Nanobody variants against a Bacteroidota alpha/beta hydrolase family protein

Target sequence: MQVIFIQGAGEGAYEWDQPLVQSLQQQLQAGISFHYPPMPQEEAPGYQLWKTAILQELEAGEAPLVLIGHSLGGSVLLKLLSEEKVQKKIRALFLVSVPFWGEAEWQSPEFMLKDDFAKRLPAIDPVFIYHAEDDEVVDFAHHQRYAASLPRAVVRTFRQGGHEMVAAAKTLSDDINQLR

Starting nanobody, numbered sequentially along the chain: QVQLVESGGGSVQAGGSLRLSCAASGRTSYLFVYAWFRQAPGKERENVAVISTLDGGTYYAESVKGRFTISRDNAKNTVYLQMNSLKPEDTAVYYCAARYGTSTLGPGPEDYLYWGQGTQVTVSS

Here is the predicted structure of the unmutated complex.
Amino acid sequence: MQVIFIQGAGEGAYEWDQPLVQSLQQQLQAGISFHYPPMPQEEAPGYQLWKTAILQELEAGEAPLVLIGHSLGGSVLLKLLSEEKVQKKIRALFLVSVPFWGEAEWQSPEFMLKDDFAKRLPAIDPVFIYHAEDDEVVDFAHHQRYAASLPRAVVRTFRQGGHEMVAAAKTLSDDINQLR
Amino acid sequence: QVQLVESGGGSVQAGGSLRLSCAASGRTSYLFVYAWFRQAPGKERENVAVISTLDGGTYYAESVKGRFTISRDNAKNTVYLQMNSLKPEDTAVYYCAARYGTSTLGPGPEDYLYWGQGTQVTVSS
């Protein structure tokens, strides 16, 4: 079982996600491999560029795959899984502090999901939705939009964790370790 | 923690030009929307121009369209306001502000999370 973690966007985002990534790596059980690839042009991301990079990582990965998307990384994962054919078995999907594009201040057509995206997803069980109440970057209400579209998803909310969600690393590692 | 520092303010005759700068530093990841606001004495703070650094979208208040241009230098992490054909009614303290998200439409000052200290622009007749 291999975990692939997709970063958020913005200048320095790869390094900003390192504390969560390192905490996960320390808490994952032996026999679970972990991969944290850098994304191209993180400060000025494009969907097509990130999709191409991620599809290459999925193809190179050792199934079954556990996918974790933080912020924009989750947006891109969800969109590409709903629109592209992925041959590798996806064991689980974790959406961590992910903006729902088209909501309020998060307007960009290139990252928006189709209305029926949930029906287009491959069979992935479980899907997790993680979000903190004090996230100042992506408002907490965004997790409710995902929960409404993915009614079978497991929702994990935190009173504190911010956008970075480092404090959630133990819960996240526990949920991954139970997939074995 | 994000810091925004404005510069380039000053006094100019009507018809003149000024270029304001806003340097952003600190944790600027996901901080894609930058705006210029201004406040004249006894008036409410008003939006002047907005830029999204993600998709390049811009917004301008009607009172400044065709005269003001907002832009960004990504290498310097700096947003500019080029002000041309200045009028006495442009006299105000100009503030740089920033927020998360990508939309340039419609947000008032309460939607912005980080603010500069302001720079004075005075246009004499």
């Amino acid at each position: 079982m291999q975990v692939i973690f997709i970063q958020g966007a913005g200048e320095g985002a790869y390094e900003w996600d390192q504390p969560l990534v390192q905490s996960l790596q320390q808490q994952l059980q032996a026999g679970i491999s972990f991969h944290y690839p850098p994304m191209p042009q993180e400060e000025a991301p494009g969907y097509q560029l990130w999709k191409t990079a991620i599809l290459q990582e999925l193809e190179a990965g050792e199934a079954p795959l556990v996918l974790i998307g933080h912020s924009l990384g989750g947006s891109v994962l969800l969109k590409l899984l709903s629109e592209e054919k992925v041959q590798k078995k996806i064991r689980a999907l974790f959406l961590v502090s992910v903006p729902f594009w088209g909501e309020a201040e998060w307007q960009s057509p290139e990252f928006m999901l189709k209305d029926d995206f949930a029906k287009r997803l491959p069979a992935i069980d479980p899907v997790f939705i993680y979000h903190a109440e004090d996230d100042e970057v992506v408002d907490f209400a965004h997790h409710q939009r995902y929960a409404a579209s993915l009614p079978r998803a497991v929702v994990r909310t935190f009173r504190q964790g911010g956008h970075e969600m480092v404090a959630a690393a133990k819960t996240l590692s526990d949920d991954i370790n139970q997939l074995r | 923690q994000v810091q925004l520092v404005e510069s380039g303010g000053g006094s100019v005759q009507a018809g003149g030009s000024l270029r304001l700068s806003c340097a952003a530093s600190g944790r600027t990841s996901y901080l894609f929307v930058y705006a210029w606001f201004r406040q004249a004495p006894g008036k409410e703070r008003e939006n002047v121009a907005v830029i999204s650094t993600l998709d390049g979208g811009t917004y301008y208040a009607e009172s400044v369209k065709g005269r003001f241009t907002i832009s960004r230098d990504n290498a310097k992490n700096t947003v500019y306001l080029q002000m041309n054909s200045l009028k006495p009614e442009d006299t105000a303290v100009y503030y740089c502000a920033a927020r998360y998200g990508t939309s340039t439409l419609g947000p008032g000052p309460e939607d912005y999370l980080y603010w500069g200290q302001g720079t004075q622009v005075t246009v004499s007749s």

All structures and binding effects here are computer predictions, not measurements.

Is the swap S29V in the binder's CDR1 likely to strengthen binding?

Prediction: Yes, likely. Serine lies against the target's W16, and valine keeps that contact while also reaching A13, so a nonpolar branch may suit this patch better than a hydroxyl. Elsewhere, the binder's T102 gains contact with target W106, while its Y30 loses a hydrogen bond to the target's A9 backbone and contact with S71. This variant becomes the working design.

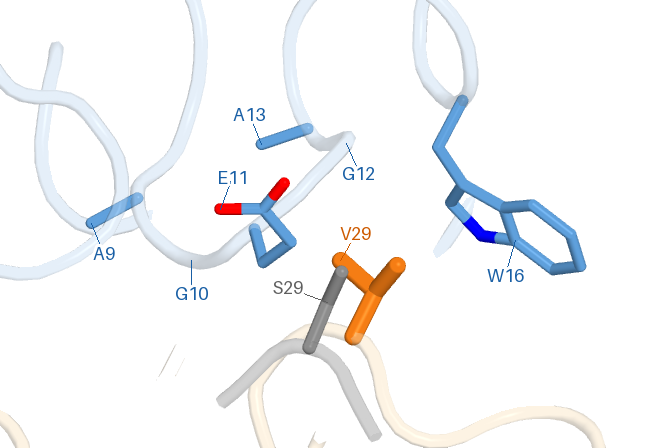
S29V beside target A13 and W16, with the old side chain gray, the new one orange and target residues blue. Each close-up shows one of several predicted models, with close polar atoms joined by dashes; only those that persist from model to model count as bonds in the text.

What is the expected affinity change for the variant with L54F in CDR2 and S103N and T104I in CDR3?

Prediction: An increase. Phenylalanine meets the same target residues as leucine, P45, W101 and F111, and its flat ring may fit this hydrophobic patch more fully. Asparagine keeps serine's contacts with target E105 and Q107 and adds a hydrogen bond to the A104 backbone. Binder position 104 has no steady contact before or after. The credit cannot be divided, and all three swaps enter the working design.

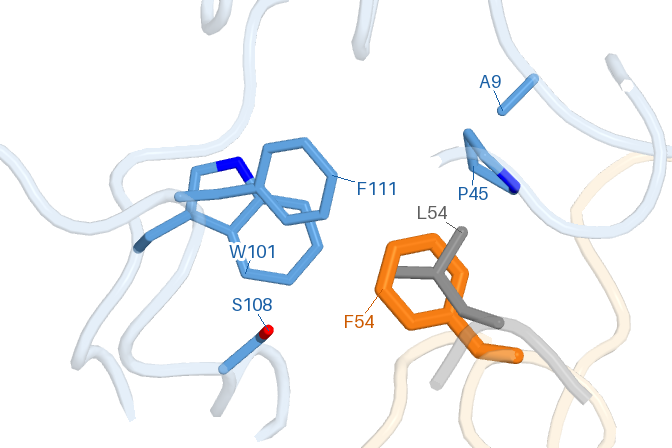
L54F with target P45, W101 and F111.

Does combining Y30L in CDR1 with R99K and G101R in CDR3 improve binding, or is it a liability?

Prediction: It's a major liability. In the working design, the binder's Y30 rests on target V137 and H163, its R99 grazes E105, and its G101 grazes E105 and W106. The variant cannot be placed reliably on the target, so there are no new contacts to compare. Arginine may be too bulky for glycine's place, but any of the swaps could be responsible. None is kept.

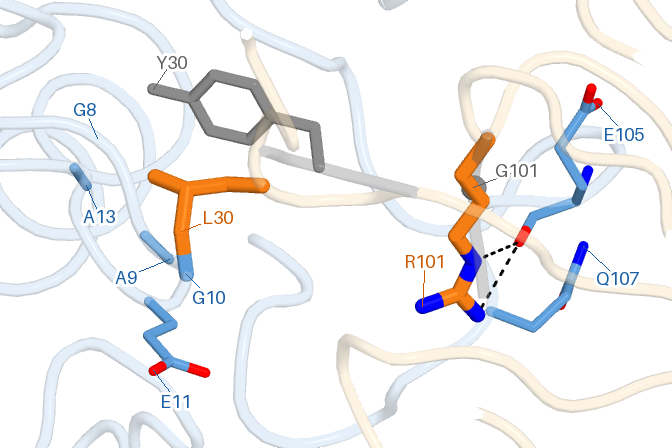
Y30L and G101R with target A9, G10, E105 and Q107.

Say whether F54M together with R99I hurts or helps the nanobody's binding to the target.

Prediction: It hurts badly, and the working design stays. The swaps remove the ring that sits against target P45, W101 and F111 and the positive charge near target E105. Either loss could matter, but the modelled complex is too uncertain to show what methionine and isoleucine do instead.

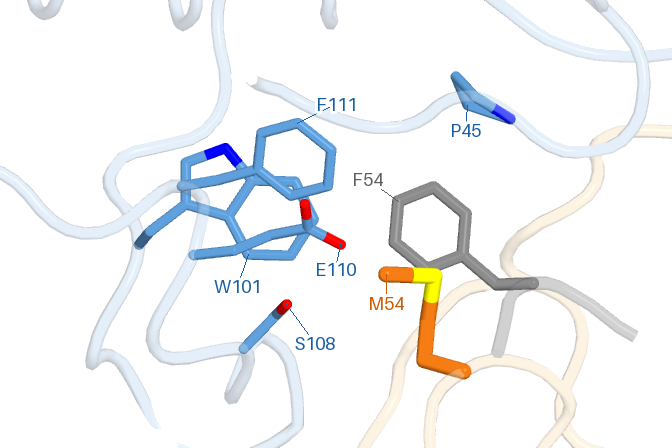
F54M with target P45, W101 and F111.

Hypothetically, would Y30G in CDR1 plus G106R in CDR3 make this binder worse at binding the target or better?

Prediction: Better. Glycine gives up tyrosine's contacts with target V137 and H163 and only brushes A9, W106 and V137. At binder position 106, which had no steady contact, arginine forms a salt bridge with target E105. That charge pairing may drive the gain, or losing the tyrosine may let CDR1 settle more comfortably. Both swaps are carried forward.

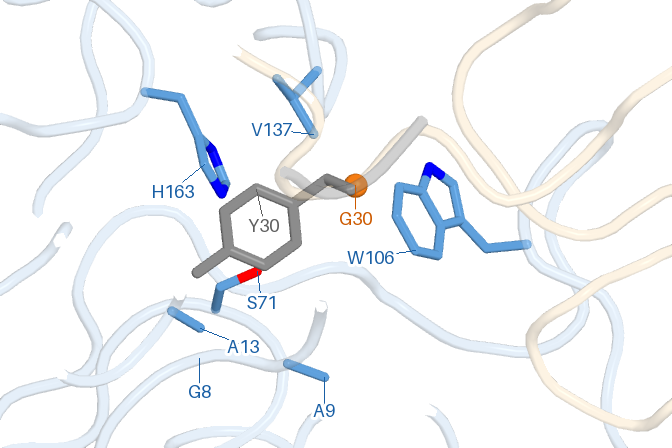
Y30G with target A9, W106, V137 and H163.

Tell me whether G30Y, D55F in CDR2 and Y100M in CDR3 together affect how the binder binds the target.

Prediction: They seem to: binding weakens sharply. The restored tyrosine returns to target V137 and H163. Phenylalanine lies against W101, S108 and F111, where aspartate only skimmed Q107 and S108. Methionine, however, touches just V137, whereas the binder's Y100 covered both E136 and V137. Losing that ring may outweigh the added contacts, though this variant cannot establish it. The swaps are dropped.

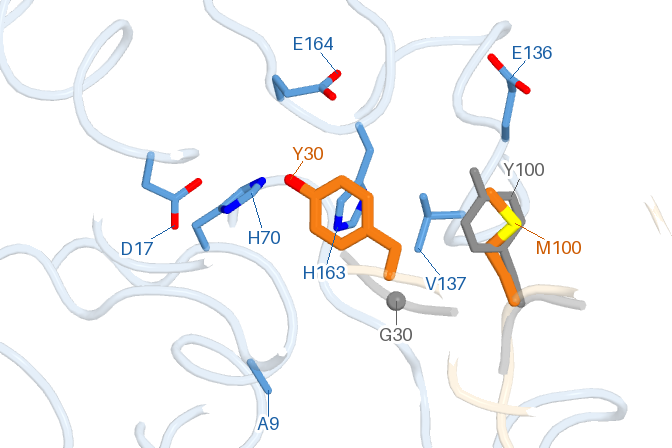
G30Y and Y100M with target E136, V137 and H163.

Is the CDR3 pair R99G and R106G likely to strengthen binding?

Prediction: No, it probably weakens it. In the working design both arginines form salt bridges with target E105, and neither glycine keeps a steady contact. This suggests that positive charge beside that glutamate is useful, although the extra flexibility of glycine could also cost something. Both arginines stay.

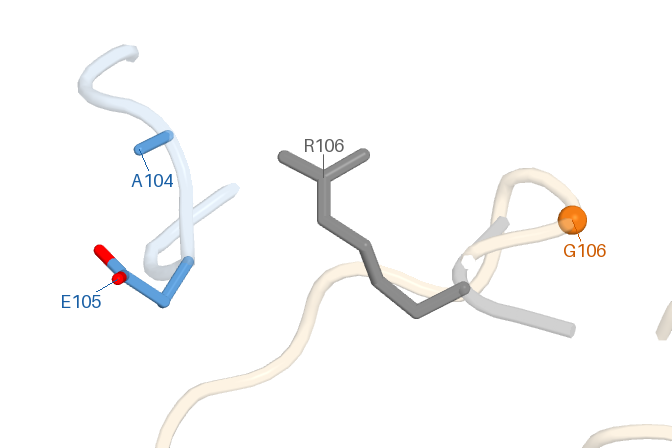
R106G with target A104 and E105.

What is the expected affinity change for the variant with V29R and N103S?

Prediction: None to speak of. Valine touches target A13 and W16, while arginine lies along W16 and H163, hydrogen bonds to the W16 backbone and forms a salt bridge with D17. Serine retains the contacts with target E105 and Q107 but loses asparagine's bond to the A104 backbone. A gain and a loss may cancel, or both may be small. The working design is unchanged.

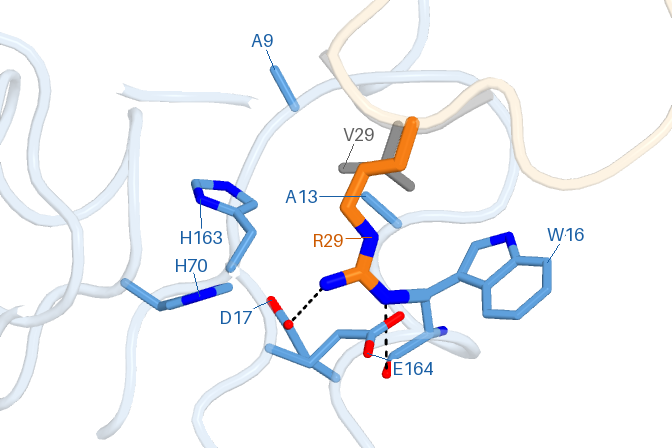
V29R with target W16, D17 and H163.

Does T102L in CDR3 improve binding, or is it a liability?

Prediction: It's a serious liability. Threonine nestles against target W101 and W106 and hydrogen bonds to the backbones of E105 and Q107. Leucine keeps W101 and the E105 bond but loses W106 and Q107. The binder's N103 also loses its bonds to target A104 and E105, and its F32 loses contact with target W106. A larger side chain without a hydroxyl seems to disturb the close fit between the two loops. Threonine stays.

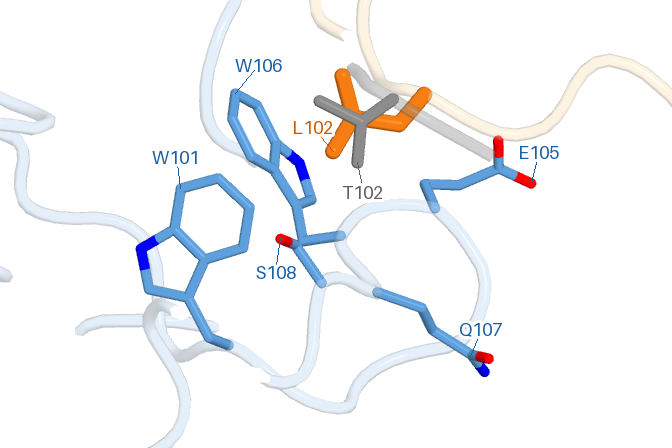
T102L with target W101, E105, W106 and Q107.

Say whether T53N in CDR2 hurts or helps the nanobody's binding to the target.

Prediction: It hurts greatly, and the swap is discarded. Threonine makes only glancing contact with target E43 and A44, yet with asparagine no dependable binding arrangement emerges. The contacts do not explain so large an effect. Threonine might help shape CDR2 and so position the neighbouring F54.

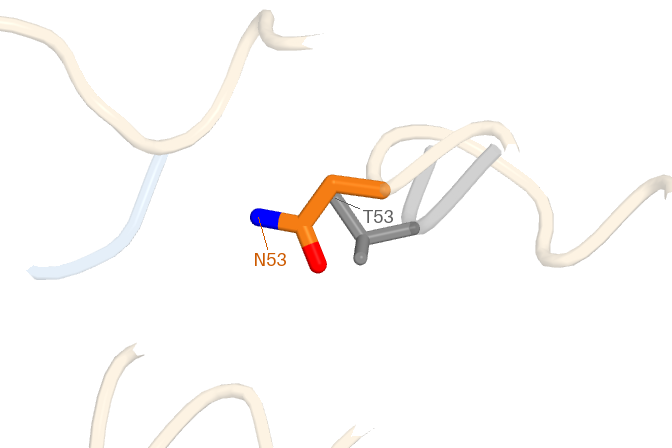
T53N, with no target residue near enough to be drawn.

Hypothetically, would G30A, F54A and the CDR3 swap L113H together make this binder worse at binding the target or better?

Prediction: Much worse. The binder's F54 contacts target P45, L72, W101 and F111, and alanine in its place only brushes P45. Binder A30 gains a backbone hydrogen bond to target A9, while H113, like leucine, hardly reaches E136. The binder's T102 also loses target W106. Emptying the hydrophobic patch is the likeliest cause, though it is not tested alone. None of these swaps is kept.

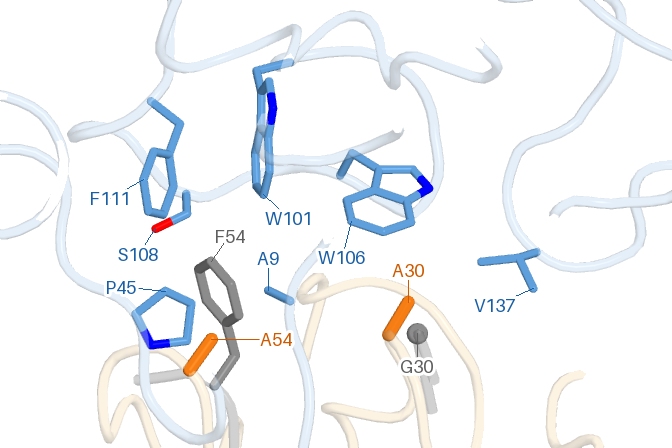
F54A and G30A with target A9, P45, W101 and F111.

Tell me whether T28Y in CDR1 combined with L113A affects how the binder binds the target.

Prediction: It seems to: binding improves. Threonine only grazes target E11, whereas tyrosine lies against W16, V137 and H163, taking up part of the surface that the binder's Y30 once covered. Alanine gives up leucine's faint contact with target E136, and the binder's Y114 now hydrogen bonds to that glutamate. Binder L31 gains target A9 and T102 adds a bond to the E105 backbone, while V29 and F32 lose some contacts. The new ring is a plausible source of the gain, but the swaps are not separated. Both join the working design.

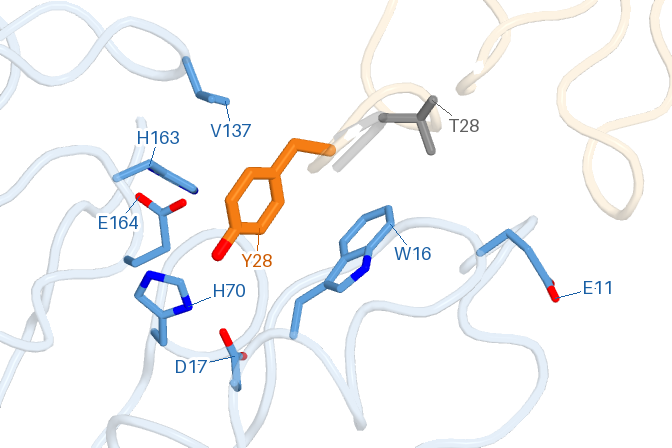
T28Y with target W16, V137 and H163.

Is the combination of V29A, G30N and D55L likely to strengthen binding?

Prediction: No, it probably weakens it. Alanine loses valine's light touch on target W16, asparagine merely skims G10 and E11, and leucine rests on S108 where aspartate brushed Q107. Elsewhere, the binder's L31 loses target A9, its F54 trades F111 for A9, and its framework residue N74 loses a hydrogen bond to the E43 backbone. These shifts may cost more than leucine adds, and the variant is set aside.

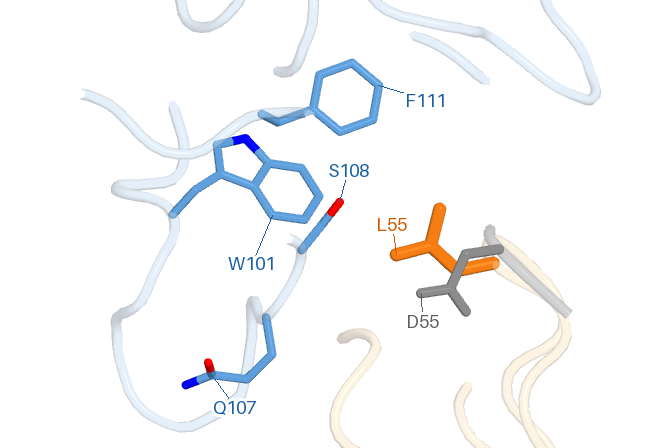
D55L with target Q107, S108 and F111.

What is the expected affinity change for the variant with Y28R and N103Y?

Prediction: A decrease. Arginine keeps target W16 and H163 and forms salt bridges with D17 and E164, but loses tyrosine's contact with V137. Binder Y103 still meets target E105 and Q107 but lacks the bond to the A104 backbone, and binder Y114 loses its bond to E136. Salt bridges that must compete with water may not repay these losses. Neither swap is adopted.

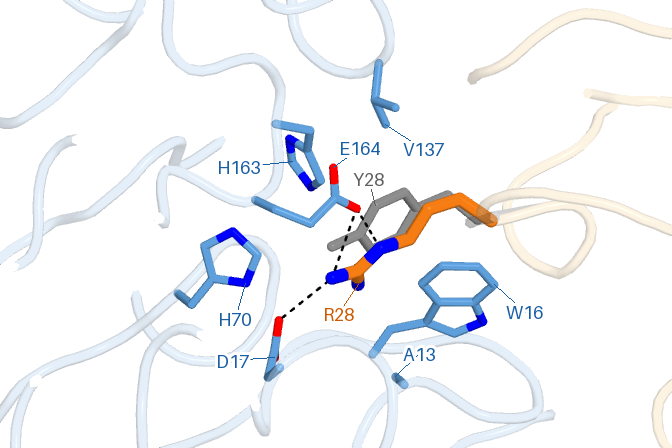
Y28R with target W16, D17, H163 and E164.

Does combining Y28D, Y100S and T102V improve binding, or is it a liability?

Prediction: It's a severe liability, and the working design stands. The swaps remove the ring against target W16, V137 and H163, the ring against E136 and V137, and the hydroxyl beside the Q107 backbone. Aspartate also brings negative charge near target D17 and E164. The variant has no trustworthy modelled position, so these possible causes cannot be told apart.

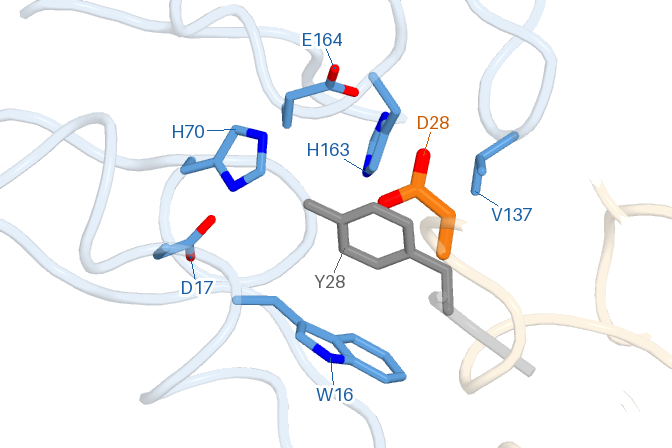
Y28D with target W16, D17, V137 and E164.

Say whether V29R together with L31Y in CDR1 hurts or helps the nanobody's binding to the target.

Prediction: It hurts. Arginine lies against target W16, which valine only brushed, but this time forms no salt bridge with D17. Leucine touches just A9, while tyrosine also reaches W106 and V137 and hydrogen bonds to S71 and the backbones of A9 and L72. However, the binder's N74 loses packing against target E43, and its T102 loses a bond to the E105 backbone. The bulkier CDR1 may nudge the rest of the binder out of place. Both swaps are dropped.

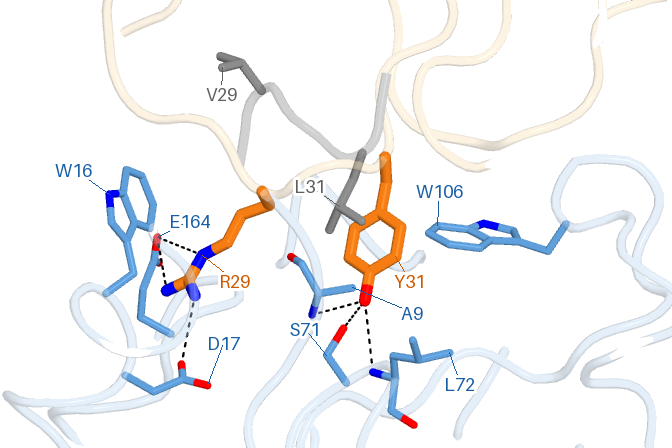
L31Y and V29R with target A9, W16, S71 and W106.

Hypothetically, would the CDR3 pair Y100Q and Y114W make this binder worse at binding the target or better?

Prediction: Far worse. The binder's Y100 covers target E136 and V137, and its Y114 hydrogen bonds to E136. Glutamine lacks the ring and tryptophan lacks the hydroxyl, so both holds on this target loop may suffer. No reliable complex is obtained to check this, and both tyrosines stay.

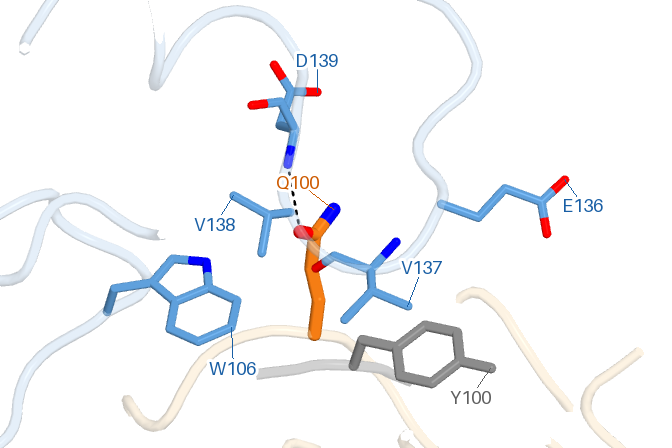
Y100Q with target E136 and V137.

Tell me whether Y100N alone affects how the binder binds the target.

Prediction: It seems to: binding weakens greatly. Asparagine still touches target V137 and hydrogen bonds to its backbone, but loses E136. The binder's T102 also loses contact with target W106 and a bond to the E105 backbone. Tyrosine's broad ring appears both to cover the target and to steady CDR3, which fits the poor results of the variants carrying methionine, serine or glutamine here. The swap is not kept.

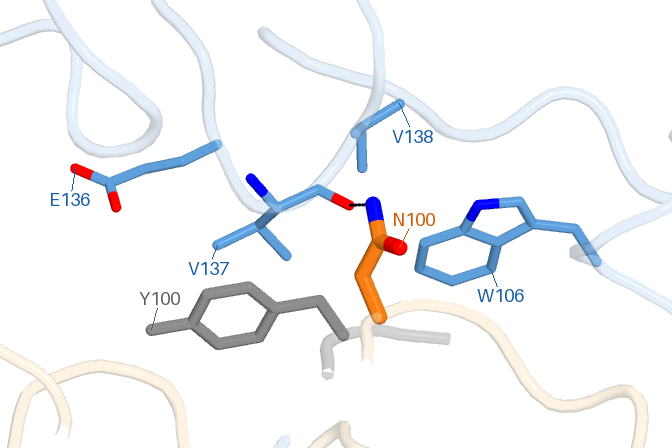
Y100N with target W106, E136 and V137.

The best design overall carries T28Y, S29V, Y30G, L54F, S103N, T104I, G106R and L113A. It is predicted to bind far better than the starting nanobody, with a confidently modelled interface.

Final sequence: QVQLVESGGGSVQAGGSLRLSCAASGRYVGLFVYAWFRQAPGKERENVAVISTFDGGTYYAESVKGRFTISRDNAKNTVYLQMNSLKPEDTAVYYCAARYGTNILRPGPEDYAYWGQGTQVTVSS

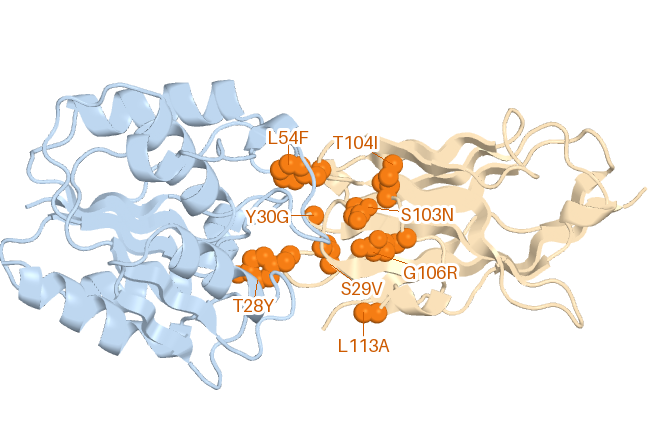
The final complex, with the target pale blue, the binder pale orange and side chains that differ from the start as orange spheres.

For this target, the predictions favor aromatic rings at three binder positions: Y28 against target W16, V137 and H163, F54 against P45, L72, W101 and F111, and Y100 against E136 and V137. Along the target loop from A104 to Q107, they favor a small hydroxyl-bearing T102 and a polar N103 that hydrogen bond to the backbone, with R99 and R106 pairing with E105. Binder R27, N74 and Y114 add polar contacts to target E164, E43 and E136, respectively. Single swaps most directly support keeping Y100, T102 and T53, with valine preferred to serine at 29. The other preferences rest on combined swaps and modelled contacts.

The predictions argue against replacing those rings, enlarging position 102, putting asparagine at 53, removing both CDR3 arginines or adding bulk at 30 and 31. Extra salt bridges toward target D17 bring no predicted gain in the combinations tried, and new contacts tend to disappoint when established ones are lost along the way.